User: The target is an archaeal VapC9 PIN-like domain-containing protein, and the binder is an antibody Fv.

Target sequence: MYVIVDTSSMLFAMESRKSAIDTVELKYPGKGILISKGVIKELSGIGSGKGKRAATARSCLEILKLKNVKVDSNTGNVDRWILSRAGESDIYCVITNDTELFNRLRFKNIAVFKLSRNGILK

Starting design: VH: QITLKESGPTLVKPTQTLTLTCTFSGFVPPGYLVADSWIRQPPGKALEWLASIFDDDSKANNPSLKSRLTVTKDTSKNQVVLTMTNMDPVDTATYYCARKTSYTGELNAYQIWGQGTLVTVSS VL: DIQMTQSPSSLSTSVGDRVTITCRASQDIGSNLAWYQQKPGKAPKLLIYAASKLLSGVASRFSGSGSGTDFTFTISSLQPEDVATYFCQQTFSPPGTFGQGTKLEIK

Folding the sequences together gives this model.
């Protein structure tokens, strides 16, 4: 079983200098973590800029290099991929802090949670 | 006001394929999420979700039945169609179509139901 | 699958009485719970969504509470027209599962 993590949740956690990956691993021991290549592309795009958000994105990319995360080959739109992929039987839940994606997944009765500042999933 | 109505056979034999049609009438405002679902209720038992089709044409089937279920949509006729293969007497139930919408943004329950149609599976 | 256990399975009480029905989820579903009324030979009617939010046009004597795994549906003062079967539904994840129902009767 896999937990899908998106760009928004990774950036949100890193704003408090936390890893979304570590938070998920702690909450769901024994579950794999799944992202698409699109997440890496989004973070790389943000990380090529300047300022705090760009530095946050680069830190997220370093975490992804150090962690055992499954990467889907999809390089297209991340939200579209999540909406189609999350309905498959090997997906336990989705973690996102993007309110529009959260509401869309909830409407489809897909298990979805947001990260809080202390790392509790809501 | 939106209304839903189920139509199709009321008696099928074991192994036959059931086809049910949900016809809706009334106006759906643009900009809201919409899903149409098939839900059944065996006599004296709990409701069971079967399948849904969403406004973006994506679909979801109950995993315990998914190989037996096909849901399709014909927007020109205002219809959603359920096909269920290899019917068995345990599939005897009242079959409902139901709609959920995001009108309130928080509503994820079935607000609009058809009257239901009893389908009996027997030889 | 998330199992929904509803109690009691049936209830007989008097007009004017307070009615309480409970629903328990096999896992944390937050507030993702709906309550339905179903009269004989009729489709379910949605009363409450998001555990506690009353649908527009539903009588104020109906209420719901709870979050996580334990949920309560209450009729503050039972009326004759409230004779029905009441169901909970989790709206957290597919398959969206329903409780087995509580048949409410008047003595």
């Amino acid at each position: 079983m896999y937990v899908i993590v998106d760009t928004s949740s990774m950036l949100f956690a890193m704003e408090s200098r936390k890893s979304a990956i570590d938070t998920v691993e702690l909450k769901y021991p024994g579950k794999g973590i799944l992202i698409s290549k699109g997440v890496i592309k989004e973070l790389s795009g943000i990380g090529s800029g300047k300022g705090k958000r760009a530095a946050t994105a680069r830190s997220c990319l370093e975490i992804l290099k150090l962690k055992n995360v499954k990467v889907d080959s999809n390089t297209g739109n991340v939200d579209r991929w999540i909406l189609s992929r999350a309905g498959e039987s090997d997906i336990y839940c989705v973690i996102t802090n993007d309110t529009e994606l959260f509401n869309r997944l909830r409407f489809k009765n897909i298990a979805v949670f947001k990260l809080s500042r202390n790392g509790i999933l809501k | 006001q939106i209304t839903l109505k189920e139509s199709g056979p009321t008696l099928v034999k074991p192994t036959q394929t059931l086809t049910l049609t949900c016809t809706f009438s009334g106006f759906v405002p643009p900009g809201y999420l919409v899903a149409d679902s098939w839900i059944r209720q065996p006599p004296g038992k709990a409701l069971e979700w079967l399948a849904s089709i969403f406004d973006d044409d994506s679909k979801a089937n109950n995993p315990s039945l998914k190989s037996r279920l096909t849901v399709t949509k014909d927007t020109s006729k205002n219809q959603v169609v359920l096909t269920m293969t290899n019917m068995d007497p345990v599939d005897t139930a009242t079959y409902y179509c139901a709609r959920k919408t995001s009108y309130t943004g928080e509503l994820n329950a079935y607000q609009i139901w058809g009257q239901g149609t009893l389908v009996t599976v027997s030889s | 699958d998330i199992q929904m256990t509803q109690s009691p399975s049936s209830l007989s009480t008097s007009v004017g009485d307070r009615v309480t029905i409970t629903c328990r989820a096999s896992q944390d579903i937050g507030s993702n719970l709906a309550w339905y009324q179903q009269k004989p030979g009729k489709a379910p009617k949605l009363l409450i969504y998001a555990a506690s939010k009353l649908l527009s046009g539903v009588a104020s004597r109906f209420s719901g509470s709870g979050s996580g795994t334990d949920f309560t549906f209450t009729i503050s003062s039972l009326q004759p027209e409230d004779v029905a079967t009441y169901f909970c539904q989790q709206t957290f994840s597919p398959p969206g599962t329903f409780g087995q129902g509580t048949k409410l009767e008047i003595k």

How does this design sit on the target?

Model: The predictions do not settle on a placement, so it has no dependable contacts to describe. All structures here, and all judgments of whether a change helps binding, are computed rather than measured. Residues are numbered sequentially along each chain, not by an antibody scheme. Each trial is compared with the working design, the best one so far.

User: What happens with heavy-chain S58E in CDR-H2 and light-chain F92V in CDR-L3?

Model: Computed binding goes down, and the start remains the working design. One change adds a negative charge and the other trades an aromatic ring for a small branched side chain. Neither design is placed reliably, so contacts cannot explain the drop.

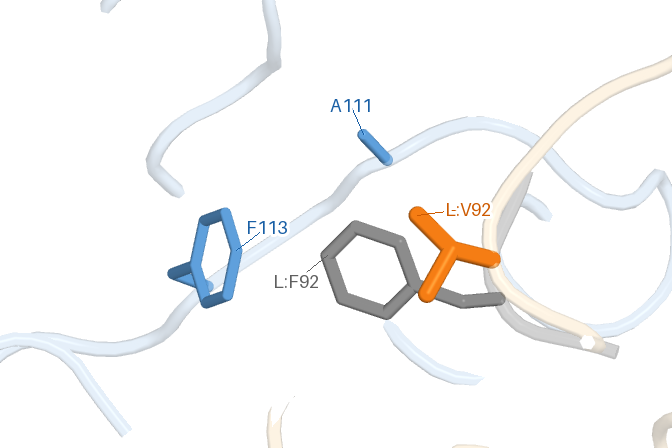
Light-chain F92V is shown with target A111 and F113, with the old side chain gray, the new one orange and target residues blue. Here and below, any dashes link polar atoms that lie close in one sampled model; the description keeps to bonds found in a majority of the models.

User: And heavy-chain A35R in CDR-H1 with light-chain G96S in CDR-L3?

Model: This pair ranks worse and is dropped. Arginine puts a long, charged side chain where a methyl group was, and serine restricts the backbone more than glycine. With the placement still uncertain, the cause stays open.

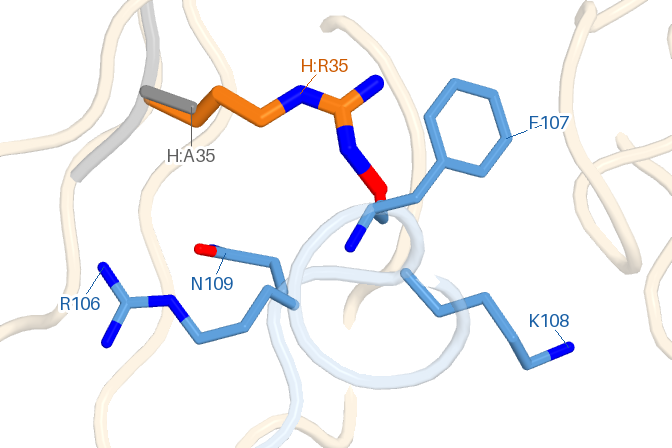
Heavy-chain A35R is shown in superimposed designs with target R106, F107, K108 and N109.

User: What about heavy-chain L33M in CDR-H1 with light-chain G96P?

Model: Predicted binding is improved, and both changes enter the working design. The antibody now has a well-defined position, with the flexible heavy-chain M33 lying against R104 and F107 on a target helix. Light-chain P96 makes no consistent contact, though it may stiffen its loop. The trial does not separate their contributions.

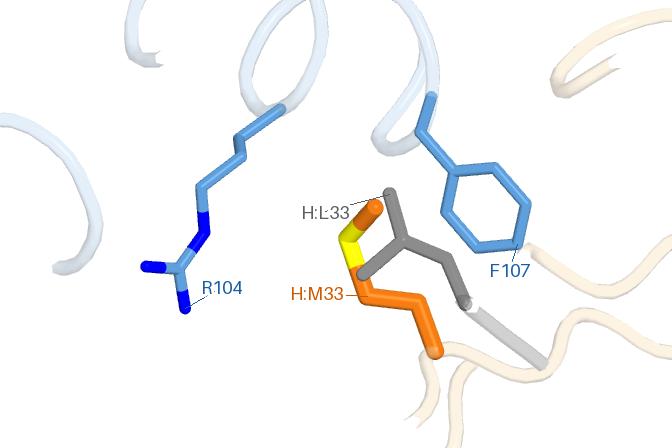
Heavy-chain L33M is shown with target R104 and F107.

User: How does heavy-chain F54D fare with light-chain N32Y/P94F?

Model: Predicted binding is essentially unchanged, so none is kept. In CDR-H2, heavy-chain F54 rests against target F107 and K108, whereas aspartate forms a salt bridge with K108. In CDR-L1, light-chain N32Y trades a hydrogen bond to target R106 for packing. In CDR-L3, light-chain P94F replaces packing against target N109 with a hydrogen bond between their backbones. These exchanges may offset one another, even with extra contacts from heavy-chain M33 and N108.

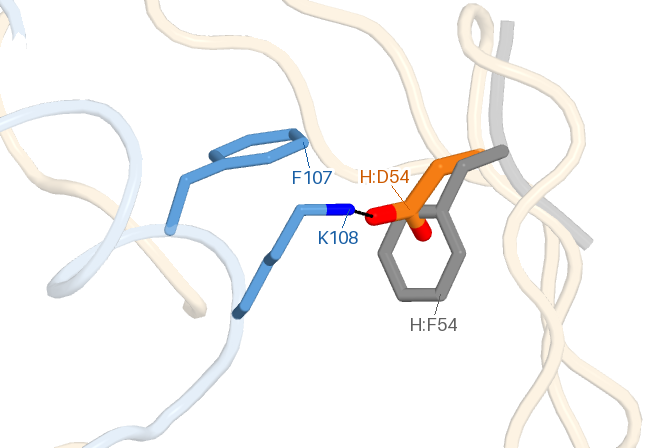
Heavy-chain F54D is shown in superimposed designs with target F107 and K108.

User: What does heavy-chain M33F/S102V/N108W do?

Model: It ranks far worse and is discarded. Beforehand, heavy-chain M33 lies against target R104 and F107, while in CDR-H3, S102 grazes target F107 and N108 grazes target R106 and F107. Afterwards the antibody has no reliable placement. All these side chains grow, so crowding around the helix is plausible, but no single change can be blamed.

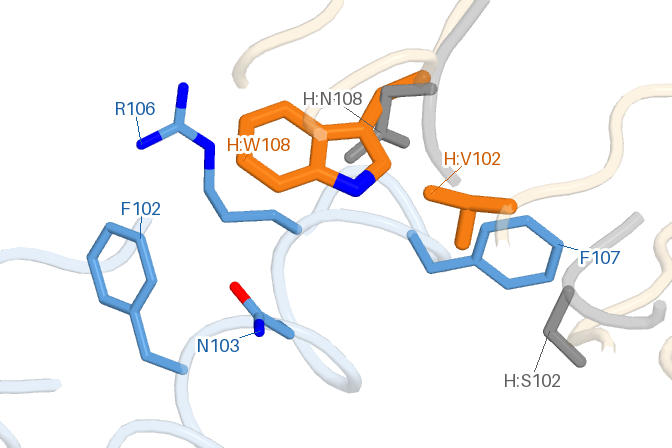
Heavy-chain S102V/N108W is shown with target F102, N103, R106 and F107.

User: And heavy-chain A35I/F54N?

Model: Computed binding falls sharply, and the working design stands. Heavy-chain A35 and F54 both touch target F107, and the variant loses its defined position. Isoleucine may overfill the space beside that ring. Asparagine gives up the aromatic surface without the charge that lets aspartate pair with target K108. Either could be responsible.

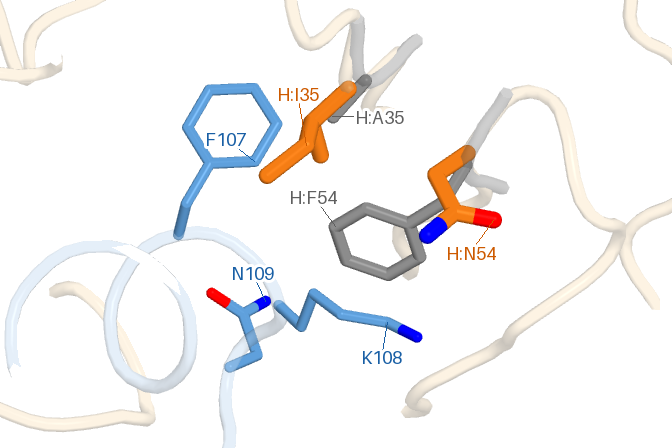
Heavy-chain A35I/F54N is shown in superimposed designs with target F107, K108 and N109.

User: What about heavy-chain K100W/S102F in CDR-H3?

Model: It underperforms badly in silico and is not kept. Heavy-chain K100 lies along target F107 and hydrogen-bonds to its backbone and to target N109, while heavy-chain S102 only brushes F107. With the aromatic replacements the placement becomes uncertain, which suggests there is too little room for both rings.

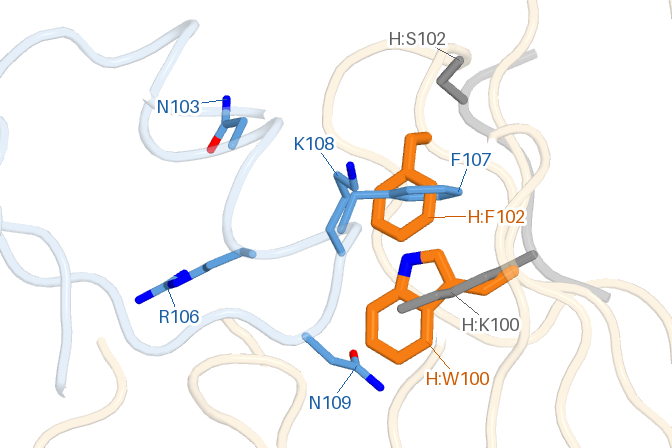
Heavy-chain K100W/S102F is shown in superimposed designs with target N103, R106, F107, K108 and N109.

User: How does light-chain D28E/N32Y in CDR-L1 compare?

Model: It ranks about level, leaving the working design as it is. Light-chain D28 has only a glancing contact with target K122, and glutamate finds no steady partner. Light-chain N32Y again swaps a hydrogen bond to target R106 for packing, so that arginine seems to accept either interaction.

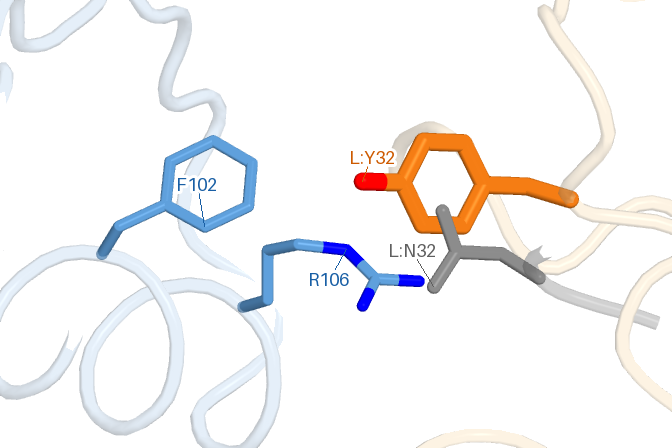
Light-chain N32Y is shown with target F102 and R106.

User: What comes of heavy-chain A60K/K100R with light-chain P94R?

Model: Computed binding goes up markedly, and all three are carried forward. Light-chain P94 simply rests against target N109, whereas R94 hydrogen-bonds to the backbone of target K108 and pairs its own backbone with that of N109. Unlike proline, arginine has a backbone NH and side-chain donors, which may suit this target loop.

Heavy-chain R100 keeps the lysine's contacts, and heavy-chain A60K, in CDR-H2, loses a faint touch on target N109. The antibody also shifts: heavy-chain N108 settles against target R106, light-chain D28 forms a salt bridge with target K27, and light-chain T91 gains a backbone hydrogen bond to target N109. The contacts point toward P94R, but the trial does not isolate it.

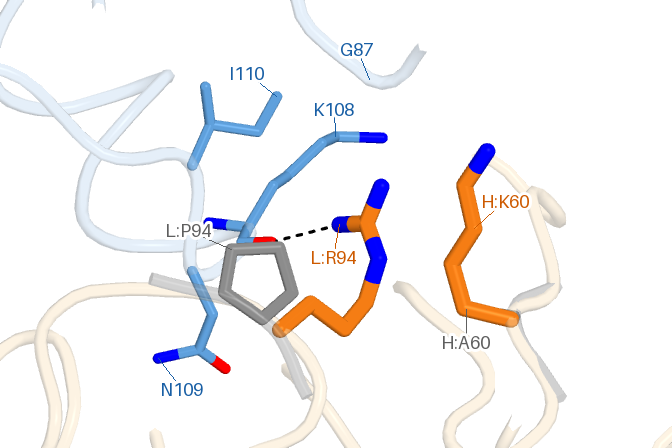
Light-chain P94R and heavy-chain A60K are shown in superimposed designs with target G87, K108, N109 and I110.

User: And heavy-chain R100K/Y110F, both in CDR-H3?

Model: This is expected to enhance affinity and becomes the working design. Lysine makes the same contacts with target F107 and N109 as arginine, and heavy-chain position 110 has no steady target contact with or without its hydroxyl. Any benefit may therefore be indirect.

Elsewhere, heavy-chain M33 reaches target N103, heavy-chain S102 closes against target F107, and heavy-chain T104 gains a backbone hydrogen bond to target R106. The light-chain D28 salt bridge disappears, as does the packing of heavy-chain N108 on target R106 and of light-chain S93 on target A111.

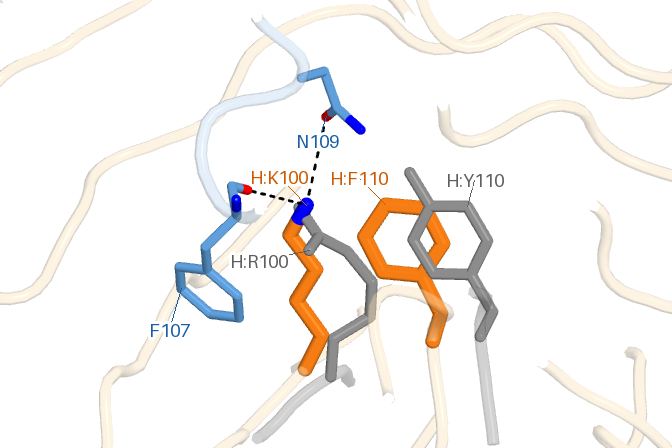
Heavy-chain R100K/Y110F is shown with target F107 and N109.

User: What does heavy-chain K60A/K100V do?

Model: It outperforms the working design in silico and replaces it. Neither residue at heavy-chain position 60 holds a target contact here. Heavy-chain V100 keeps nonpolar contact with target F107 but gives up the lysine's hydrogen bonds. Meanwhile, heavy-chain N108 gains a backbone hydrogen bond to target N109, light-chain F92 pairs backbones with target A111, and light-chain R94 leans on target I110. A compact valine may let neighbouring residues fit more closely, though removing the charge at position 60 could also matter.

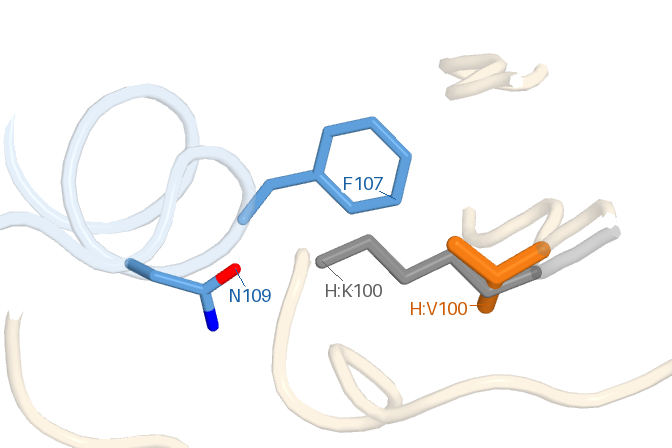
Heavy-chain K100V is shown with target F107 and N109.

User: How about heavy-chain E106W in CDR-H3 with light-chain T91H in CDR-L3?

Model: Predicted binding is greatly reduced, so neither is adopted. Heavy-chain W106 lies against target R106 as glutamate does, and light-chain H91 retains the backbone hydrogen bond to target N109. Target R106 loses its hydrogen bond with heavy-chain T104 and gains one with light-chain N32. These modest differences hardly explain the drop. Added bulk, or the loss of a negative charge beside the arginine, may contribute.

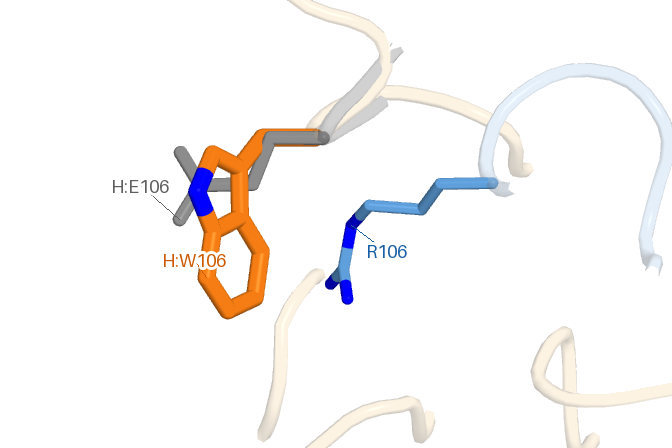
Heavy-chain E106W is shown with target R106.

User: And heavy-chain S102D/T104N?

Model: Computed binding holds roughly steady, and the changes are set aside. Heavy-chain D102 still touches target F107, and heavy-chain N104 preserves the hydrogen bond to target R106, a backbone interaction that needs no particular side chain. A new salt bridge between heavy-chain D55 and target R104 brings no evident net gain.

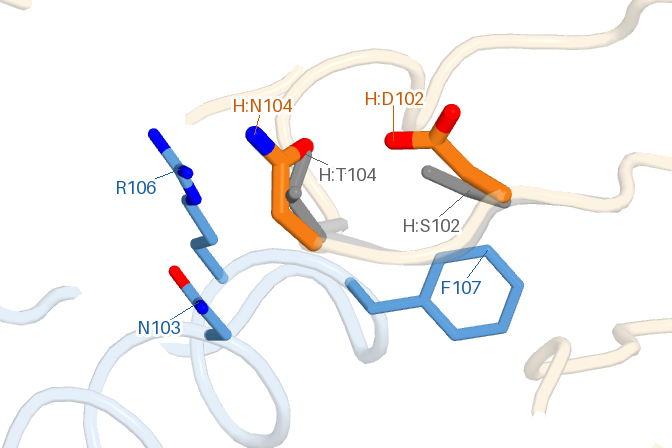
Heavy-chain S102D/T104N is shown with target N103, R106 and F107.

User: What happens with heavy-chain V100K/T104D?

Model: It ranks about the same, so the working design stays. Lysine restores the hydrogen bonds to target N109 and the F107 backbone, heavy-chain D104 keeps the backbone bond to target R106, and light-chain P96 now touches target N109. However, heavy-chain N108 loses its bond to target N109, and light-chain R94 leaves target I110. The two arrangements appear comparable, so valine is not clearly superior by itself.

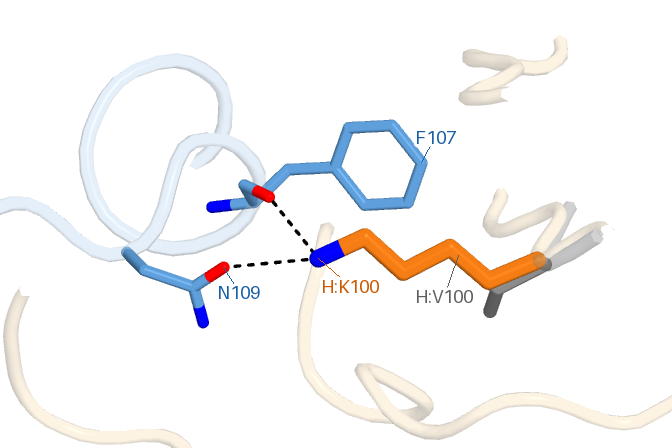
Heavy-chain V100K is shown with target F107 and N109.

User: Which design ranks best overall?

Model: The one carrying heavy-chain L33M/K100V/Y110F and light-chain P94R/G96P. It ranks far better than the start, and its interface is predicted with confidence.

Final design: VH: QITLKESGPTLVKPTQTLTLTCTFSGFVPPGYMVADSWIRQPPGKALEWLASIFDDDSKANNPSLKSRLTVTKDTSKNQVVLTMTNMDPVDTATYYCARVTSYTGELNAFQIWGQGTLVTVSS VL: DIQMTQSPSSLSTSVGDRVTITCRASQDIGSNLAWYQQKPGKAPKLLIYAASKLLSGVASRFSGSGSGTDFTFTISSLQPEDVATYFCQQTFSRPPTFGQGTKLEIK

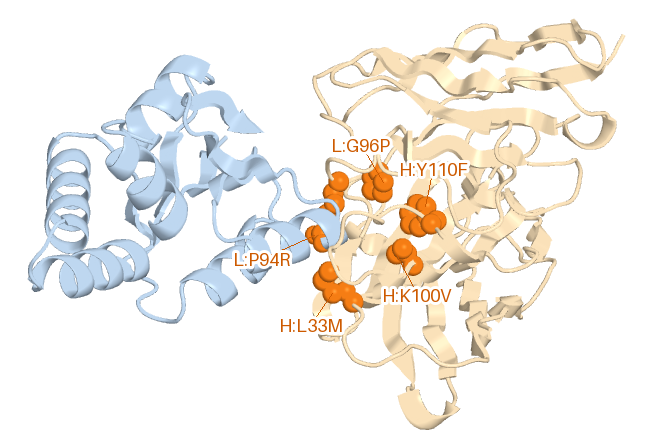
The whole final complex is shown with the target pale blue, the binder pale orange and side chains that differ from the start as orange spheres.

User: What does this target want from a binder?

Model: The predictions favor a close fit around target F107, supplied by heavy-chain M33, A35, F54, V100, S102 and N108. That means a flexible nonpolar residue at 33, small ones at 35 and 102, and a modest polar one at 108. Valine, lysine and arginine all provide packing at 100.

Target K108 meets the ring of heavy-chain F54, the negative charge of heavy-chain D56 and a hydrogen bond from heavy-chain S58. Target R106 is held by heavy-chain T104, E106 and N108, with threonine, asparagine and aspartate all tolerated at 104. Along target K108 to A111, the predictions favor backbone hydrogen bonding from light-chain T91, F92 and R94, with the aromatic F92 also covering target A111 and F113.

The predictions disfavor combinations that add bulk around target F107, especially new aromatic rings in CDR-H3, as well as heavy-chain E106W paired with light-chain T91H. Because every trial combines changes, these preferences at individual positions remain inferences.